Seventeen rounds of swaps on a minibinder for 8-oxo-dGTP diphosphatase

The target is 8-oxo-dGTP diphosphatase from the DPANN group, and the binder is a 77-residue minibinder.

Target sequence: MEVKDKKLHYIAITGKIFRHDGRVLIVKRSPNEKNYPNRWILPGGKLTADDYINLKPNSDGLWYNVIEKALRREIKEETNIDIDNIEYLIDMAFIRSDGIPTLIIACTCRLISGEIRLCRELIDYVWVNLEEAKDFDLIEGVYEELELAFSRLKHDPDKNR

Starting design: MREIYRLFGRMSARQRQEVAERMREEYRQGRGSIADLDRILANLDEAVAEGLITKRAKYSFRDFVEDLRDNLERFRR

Everything below is computed, not measured: the structures are models, and each effect is read from how a structure prediction model scores the interface.

Round 1 was R24->A, in the binder's helix 2. In the starting design, which served as the first template, R24 formed a salt bridge with the target's E115. Predicted binding was reduced, and the template stayed as it was. A24 had no steady contact with the target. The likely reason is simple: alanine has no charge to offer an acidic partner.

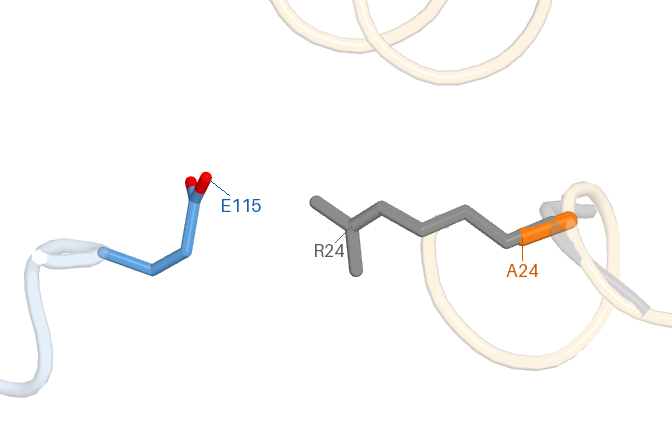
Close-up of R24->A, with target residue E115 drawn; the old side chain is gray, the new one orange and the target's residue blue. These views use one predicted model apiece and draw its polar contacts as dashes; a bond that most other predictions lack is treated as absent in the text.

Round 2 moved to helix 4 with Y59->R. Y59 lay against the target's E132, D135 and F136 and hydrogen-bonded to D135. The swap was computed to be strongly unfavorable, so the template was kept. The model no longer placed R59 with any confidence. A positive charge might seem welcome beside two acids, but it probably could not replace an aromatic ring that also rested on F136.

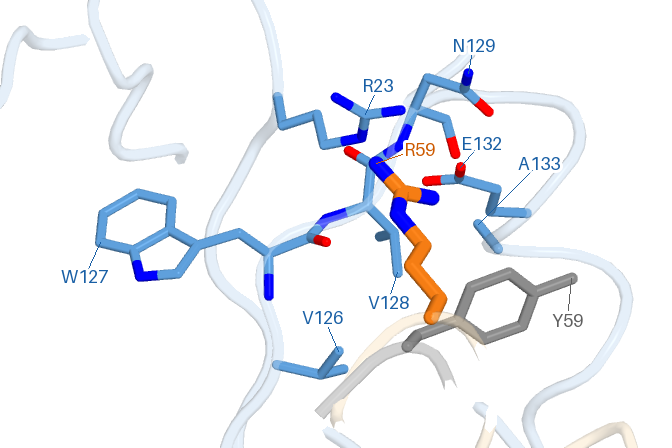
Close-up of Y59->R, the variant laid onto the earlier design's pose, with target residues R23, V126, W127, V128, N129, E132 and A133 drawn.

Round 3 tried Y59->F at the same position, which keeps the ring and removes the hydroxyl. The contacts at stake were the same: packing on the target's E132, D135 and F136, and the hydrogen bond to D135. Predicted binding was far weaker, and the template did not change. F59 had no reliable position in the model either. Since phenylalanine cannot make that hydrogen bond, the hydroxyl appears to matter as well as the ring.

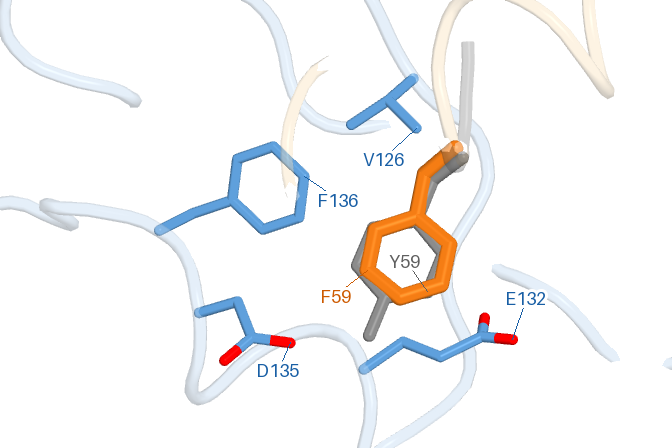
Close-up of Y59->F, with target residues V126, E132, D135 and F136 drawn.

Round 4 was R56->Q, one helical turn before Y59. R56 hydrogen-bonded to the backbone of the target's D135 and packed on F136. This swap was predicted to bind more tightly, and Q56 was carried forward in a new template. Q56 kept both of the old contacts, so the contacts themselves do not explain the gain. One possibility is that a neutral amide does the same job without the cost of holding a charge at the interface.

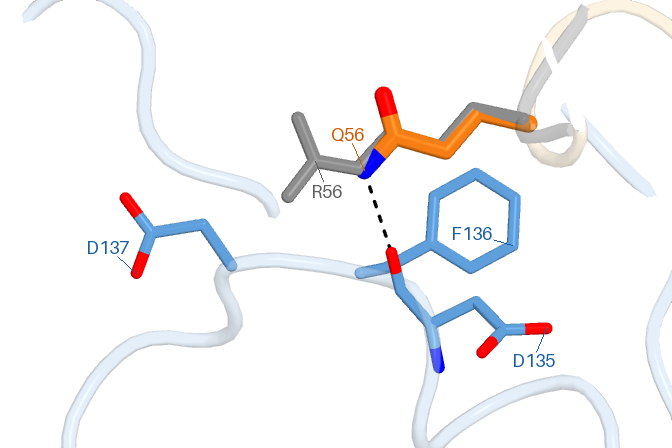
Close-up of R56->Q, with target residues D135, F136 and D137 drawn.

Round 5 combined Y59->N/R62->E/D63->S, all in helix 4. Y59 had the contacts already described. R62 formed a salt bridge with the target's E132 and hydrogen-bonded to the backbone of W127, though it sat near the like-charged R23. D63 formed a salt bridge with the target's R19 and packed on W127. Predicted binding was much reduced, and the template stood. None of the three new residues was placed confidently. The swaps cannot be separated here, but R62->E does set an acid facing the acidic E132, which is likely to repel.

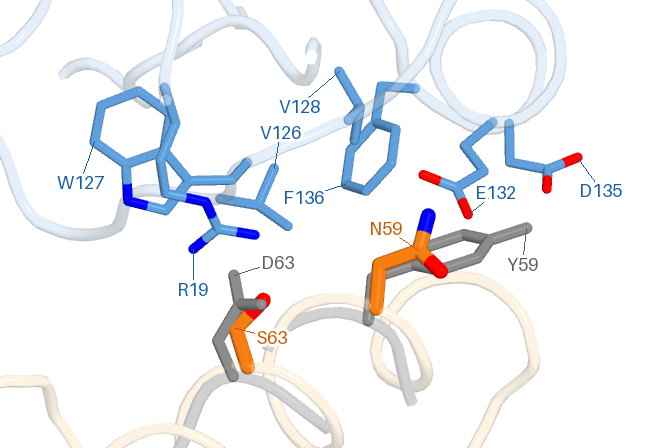
Close-up of Y59->N and D63->S, the variant laid onto the earlier design's pose, with target residues R19, V126, W127, V128, E132, D135 and F136 drawn.

Round 6 joined A13->F in helix 2 to Y59->N/S60->I in helix 4. A13 made slight contact with the target's L118, I123 and D124, and S60 made equally slight contact with D124, Y125 and V126. Y59 held its usual place on E132, D135 and F136. The trio was predicted to bind far more weakly and was not kept. All three new side chains lacked a trustworthy position. Asparagine has no ring to replace tyrosine's, which may be part of the cause, but the added bulk at 13 and 60 was never tested alone.

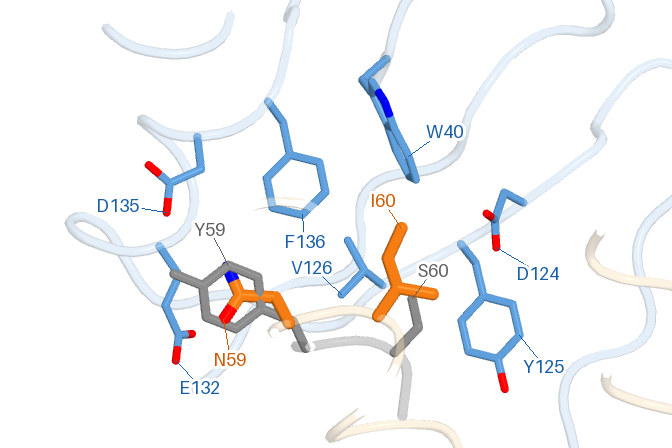
Close-up of Y59->N and S60->I, with target residues W40, D124, Y125, V126, E132, D135 and F136 drawn.

Round 7 was D63->N. D63 formed a salt bridge with the target's R19 and packed on W127. Predicted binding was essentially unchanged, so the template kept its aspartate. N63 still packed on W127 and gained a hydrogen bond to that residue's backbone. Two other binder acids, E66 and D67, now formed salt bridges with R19, although E66 also came close to the target's acidic D21. The charge pairing lost at 63 seems to have been taken up by its neighbors.

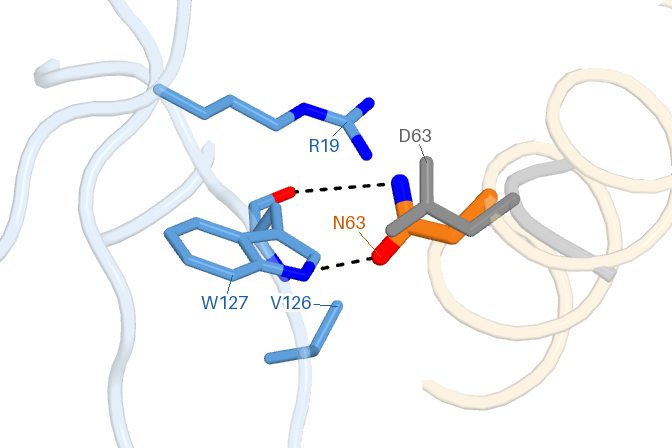
Close-up of D63->N, with target residues R19, V126 and W127 drawn.

Round 8 returned to helix 2 with R16->Q. R16 formed a salt bridge with the target's D124. The swap was computed to be highly unfavorable, and R16 remained in the template. The model had no confident place for Q16. Glutamine is polar but uncharged, so it cannot pair with D124 as arginine does, and that is the probable reason.

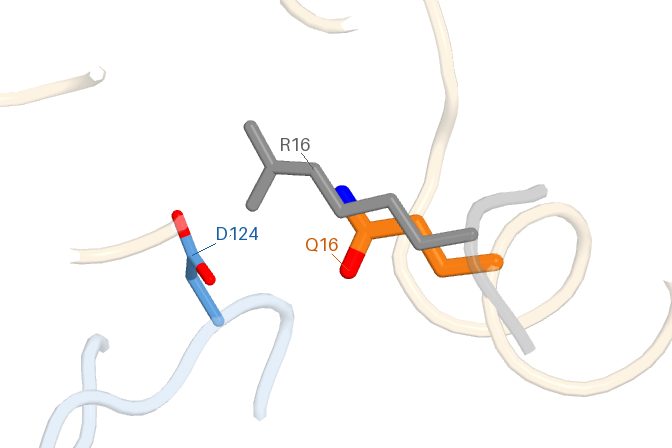
Close-up of R16->Q, with target residue D124 drawn.

Round 9 was Q56->A, testing the glutamine taken up in round 4. Q56 hydrogen-bonded to the backbone of the target's D135 and packed on F136. Predicted binding was weaker, and Q56 stayed. A56 still touched F136 but had lost the hydrogen bond. Elsewhere, the binder's A13 now packed on the target's Y125, and S60 hydrogen-bonded to the backbone of Y125. These gains did not make up the difference, which suggests that the polar group at 56 is useful.

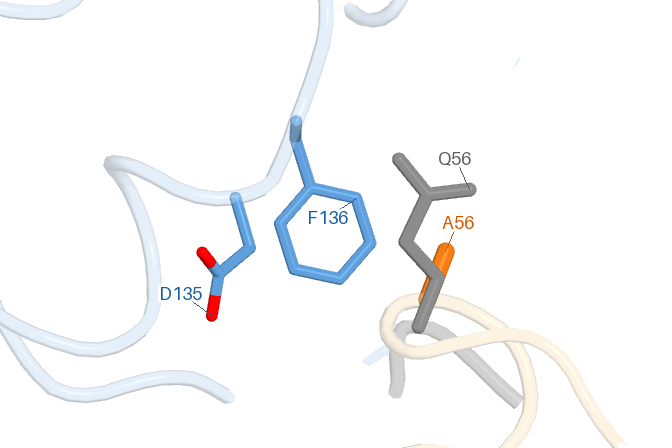
Close-up of Q56->A, with target residues D135 and F136 drawn.

Round 10 was R24->L, placing a greasy side chain where R24 bridged to the target's E115. It was predicted to bind more weakly, and the template was unchanged. L24 found no steady contact, and the binder's nearby Q17 lost its hydrogen bond to the backbone of the target's I116. As with alanine, the likely problem is that an uncharged side chain has little to offer E115.

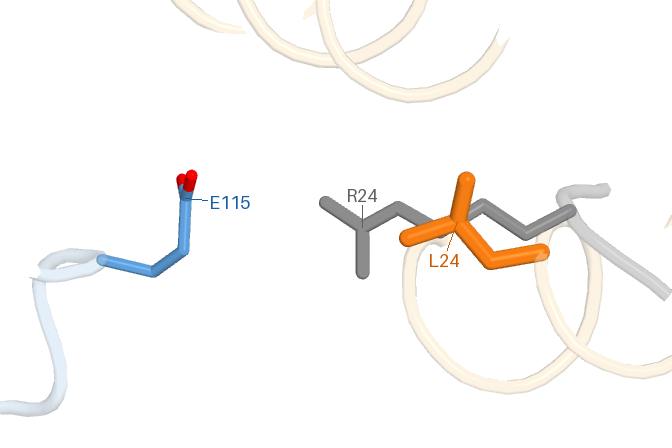
Close-up of R24->L, with target residue E115 drawn.

Round 11 combined R24->A/Y59->W/S60->N. R24 held the salt bridge with the target's E115, Y59 packed on E132, D135 and F136 with its hydrogen bond to D135, and S60 lightly touched D124, Y125 and V126. Predicted binding fell sharply, and none of the three was kept. W59 retained the hydrogen bond to D135 and the packing on E132 and F136, but no longer packed on D135. N60 packed on V126, A24 touched nothing steadily, and Q17 again lost its bond to I116. R24->A had cost less by itself in round 1, on the earlier template, so the other two swaps may have added to the harm, in shares that cannot be told apart.

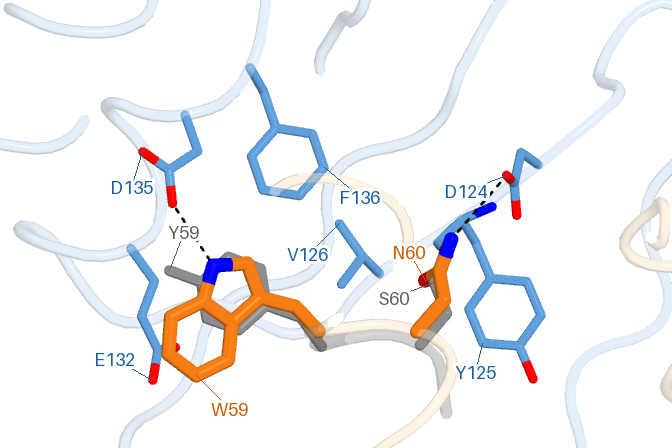
Close-up of Y59->W and S60->N, with target residues D124, Y125, V126, E132, D135 and F136 drawn.

Round 12 was Q56->L. The glutamine's hydrogen bond to the backbone of the target's D135 and its packing on F136 were again in question. The result was a large drop in predicted binding, and Q56 was retained. L56 packed on both D135 and F136, yet it had no hydrogen bond, and the binder's E66 drifted close to the like-charged D21. Extra greasy contact did not seem to repay the lost polar one.

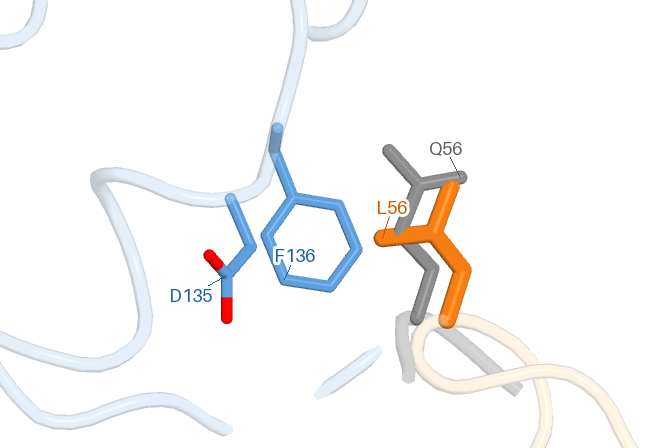
Close-up of Q56->L, with target residues D135 and F136 drawn.

Round 13 combined Q17->N/L72->A/E73->L. Q17, in helix 2, hydrogen-bonded to the backbone of the target's I116. L72 and E73, near the end of helix 4, had no steady target contact. Predicted binding was improved, and all three swaps entered the template. N17 kept the bond to I116 and added one to Y125, while the binder's E66 gained a salt bridge with the target's R23. Positions 72 and 73 still touched nothing steadily. The new bonds may explain the gain, but the swaps were never separated, so the credit is shared.

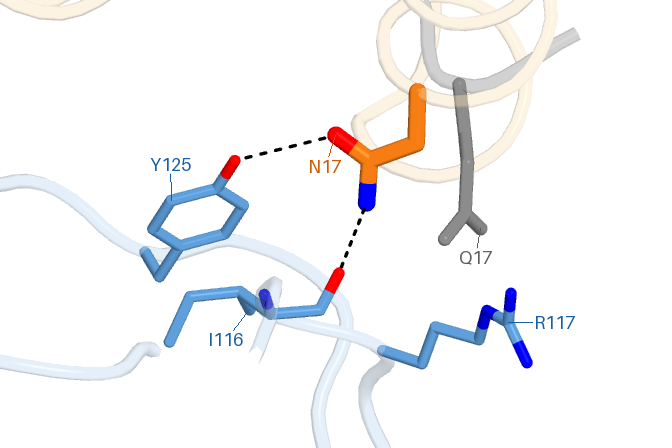
Close-up of Q17->N, with target residues I116, R117 and Y125 drawn.

Round 14 was R62->K, which keeps the positive charge. In the current template, R62 formed a salt bridge with the target's E132 and packed on R23 despite the like charge. Predicted binding was reduced, and R62 stayed. K62 lost the salt bridge and the packing but remained near R23, and E66 lost its own salt bridge with R23. Positive charge alone was apparently not enough; arginine's larger head group seems better suited to this spot.

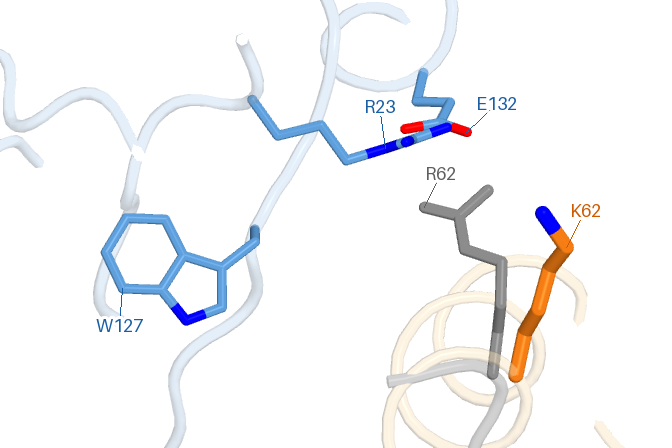
Close-up of R62->K, with target residues R23, W127 and E132 drawn.

Round 15 changed three charged residues of helix 2 with R16->D/E21->D/R24->N. R16 formed a salt bridge with the target's D124, E21 with R117, and R24 with E115. The set was predicted to bind far more weakly and was dropped. D21 kept its bridge to R117, but D16 and N24 had no steady contact. N17 lost both of its hydrogen bonds, and D63 lost its bridge to R19. Placing an acid at 16, opposite the acidic D124, is a likely contributor, though the round does not isolate it.

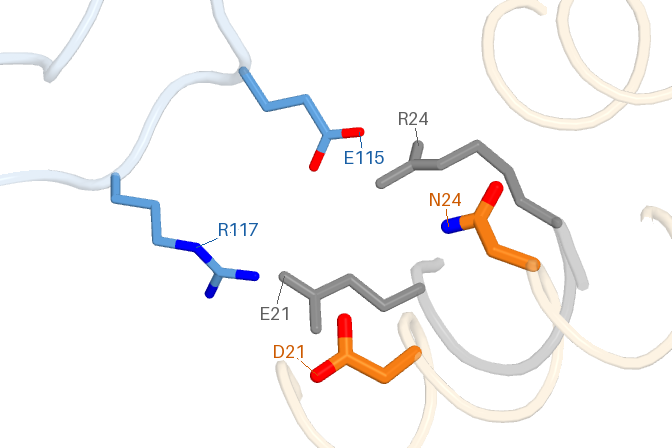
Close-up of E21->D and R24->N, with target residues E115 and R117 drawn.

Round 16 was E21->Q, at the residue that bridged to the target's R117. Predicted binding was about the same, and E21 stayed in the template. Q21 made no steady contact. The salt bridge with R117 therefore seems to contribute little, perhaps because it is weak or easily replaced by water.

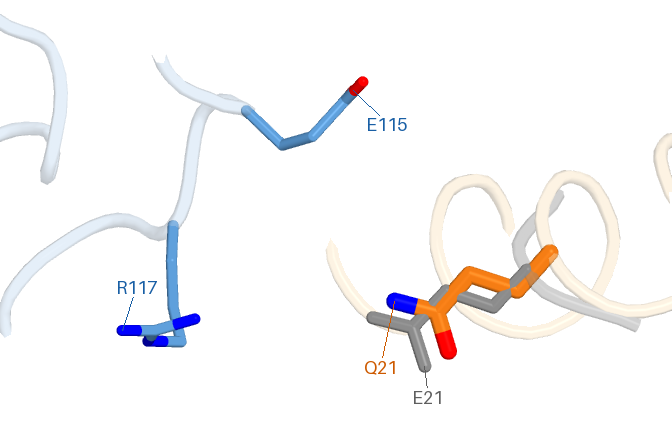
Close-up of E21->Q, with target residues E115 and R117 drawn.

Round 17 repeated D63->N on the newer template, where D63 again bridged to the target's R19 and packed on W127. This time the swap was computed to be favorable, and N63 was adopted. It kept its packing on W127 and gained a hydrogen bond to that residue's backbone, while D67 took over the salt bridge with R19. In helix 2, R14 now hydrogen-bonded to the backbone of L118, and N17 packed on Y125. The same swap had been neutral in round 7, so its value appears to depend on the surrounding residues.

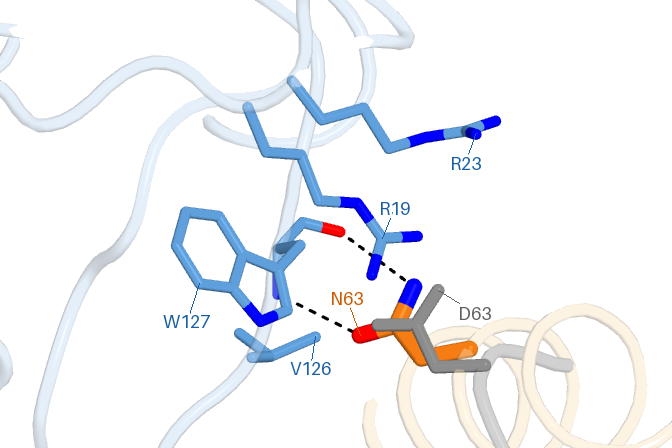
Close-up of D63->N, with target residues R19, R23, V126 and W127 drawn.

The round 17 design was the best overall, with predicted binding far stronger than the start. It carries five swaps: Q17->N, R56->Q, D63->N, L72->A and E73->L.

Final design: MREIYRLFGRMSARQRNEVAERMREEYRQGRGSIADLDRILANLDEAVAEGLITKQAKYSFRNFVEDLRDNALRFRR

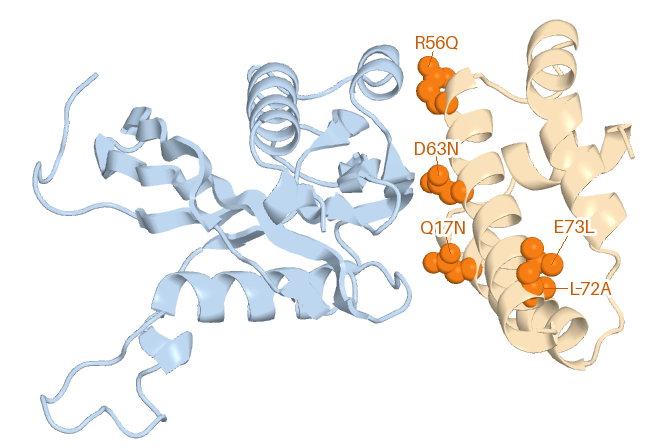
The whole final complex, with the target pale blue, the binder pale orange, and the side chains that differ from the start shown as orange spheres.

What do the predictions favor against this target? Above all, a tyrosine at 59, which packs on E132, D135 and F136 and hydrogen-bonds to D135. Arginine and phenylalanine each did badly there alone, and asparagine and tryptophan appeared only in combinations that failed. Position 56 wants a side chain that is polar but neutral: glutamine was predicted to beat arginine, alanine and leucine.

The target's acids call for arginines. R16 faces D124, R24 faces E115 and R62 faces E132. Losing the charge at 16 or 24 was costly in the predictions, and at 62 even lysine fell short. Acids at 16 or 62 are best avoided, although they were tried only alongside other swaps. The basic patch at R19 and R23 suits acids instead, and D67 and E66 fill that role in the final model. With R19 covered in this way, asparagine at 63 can bond to the backbone of W127.

Asparagine at 17 looks promising for its bonds to I116 and Y125, but it arrived together with the changes at 72 and 73, so its own share is unknown. Position 21 seems tolerant, since losing its bridge to R117 made no clear difference. The broader lesson is to match charge and polarity first, to be wary of trading a hydrogen bond for greasy contact, and to retest neutral swaps once their surroundings have changed.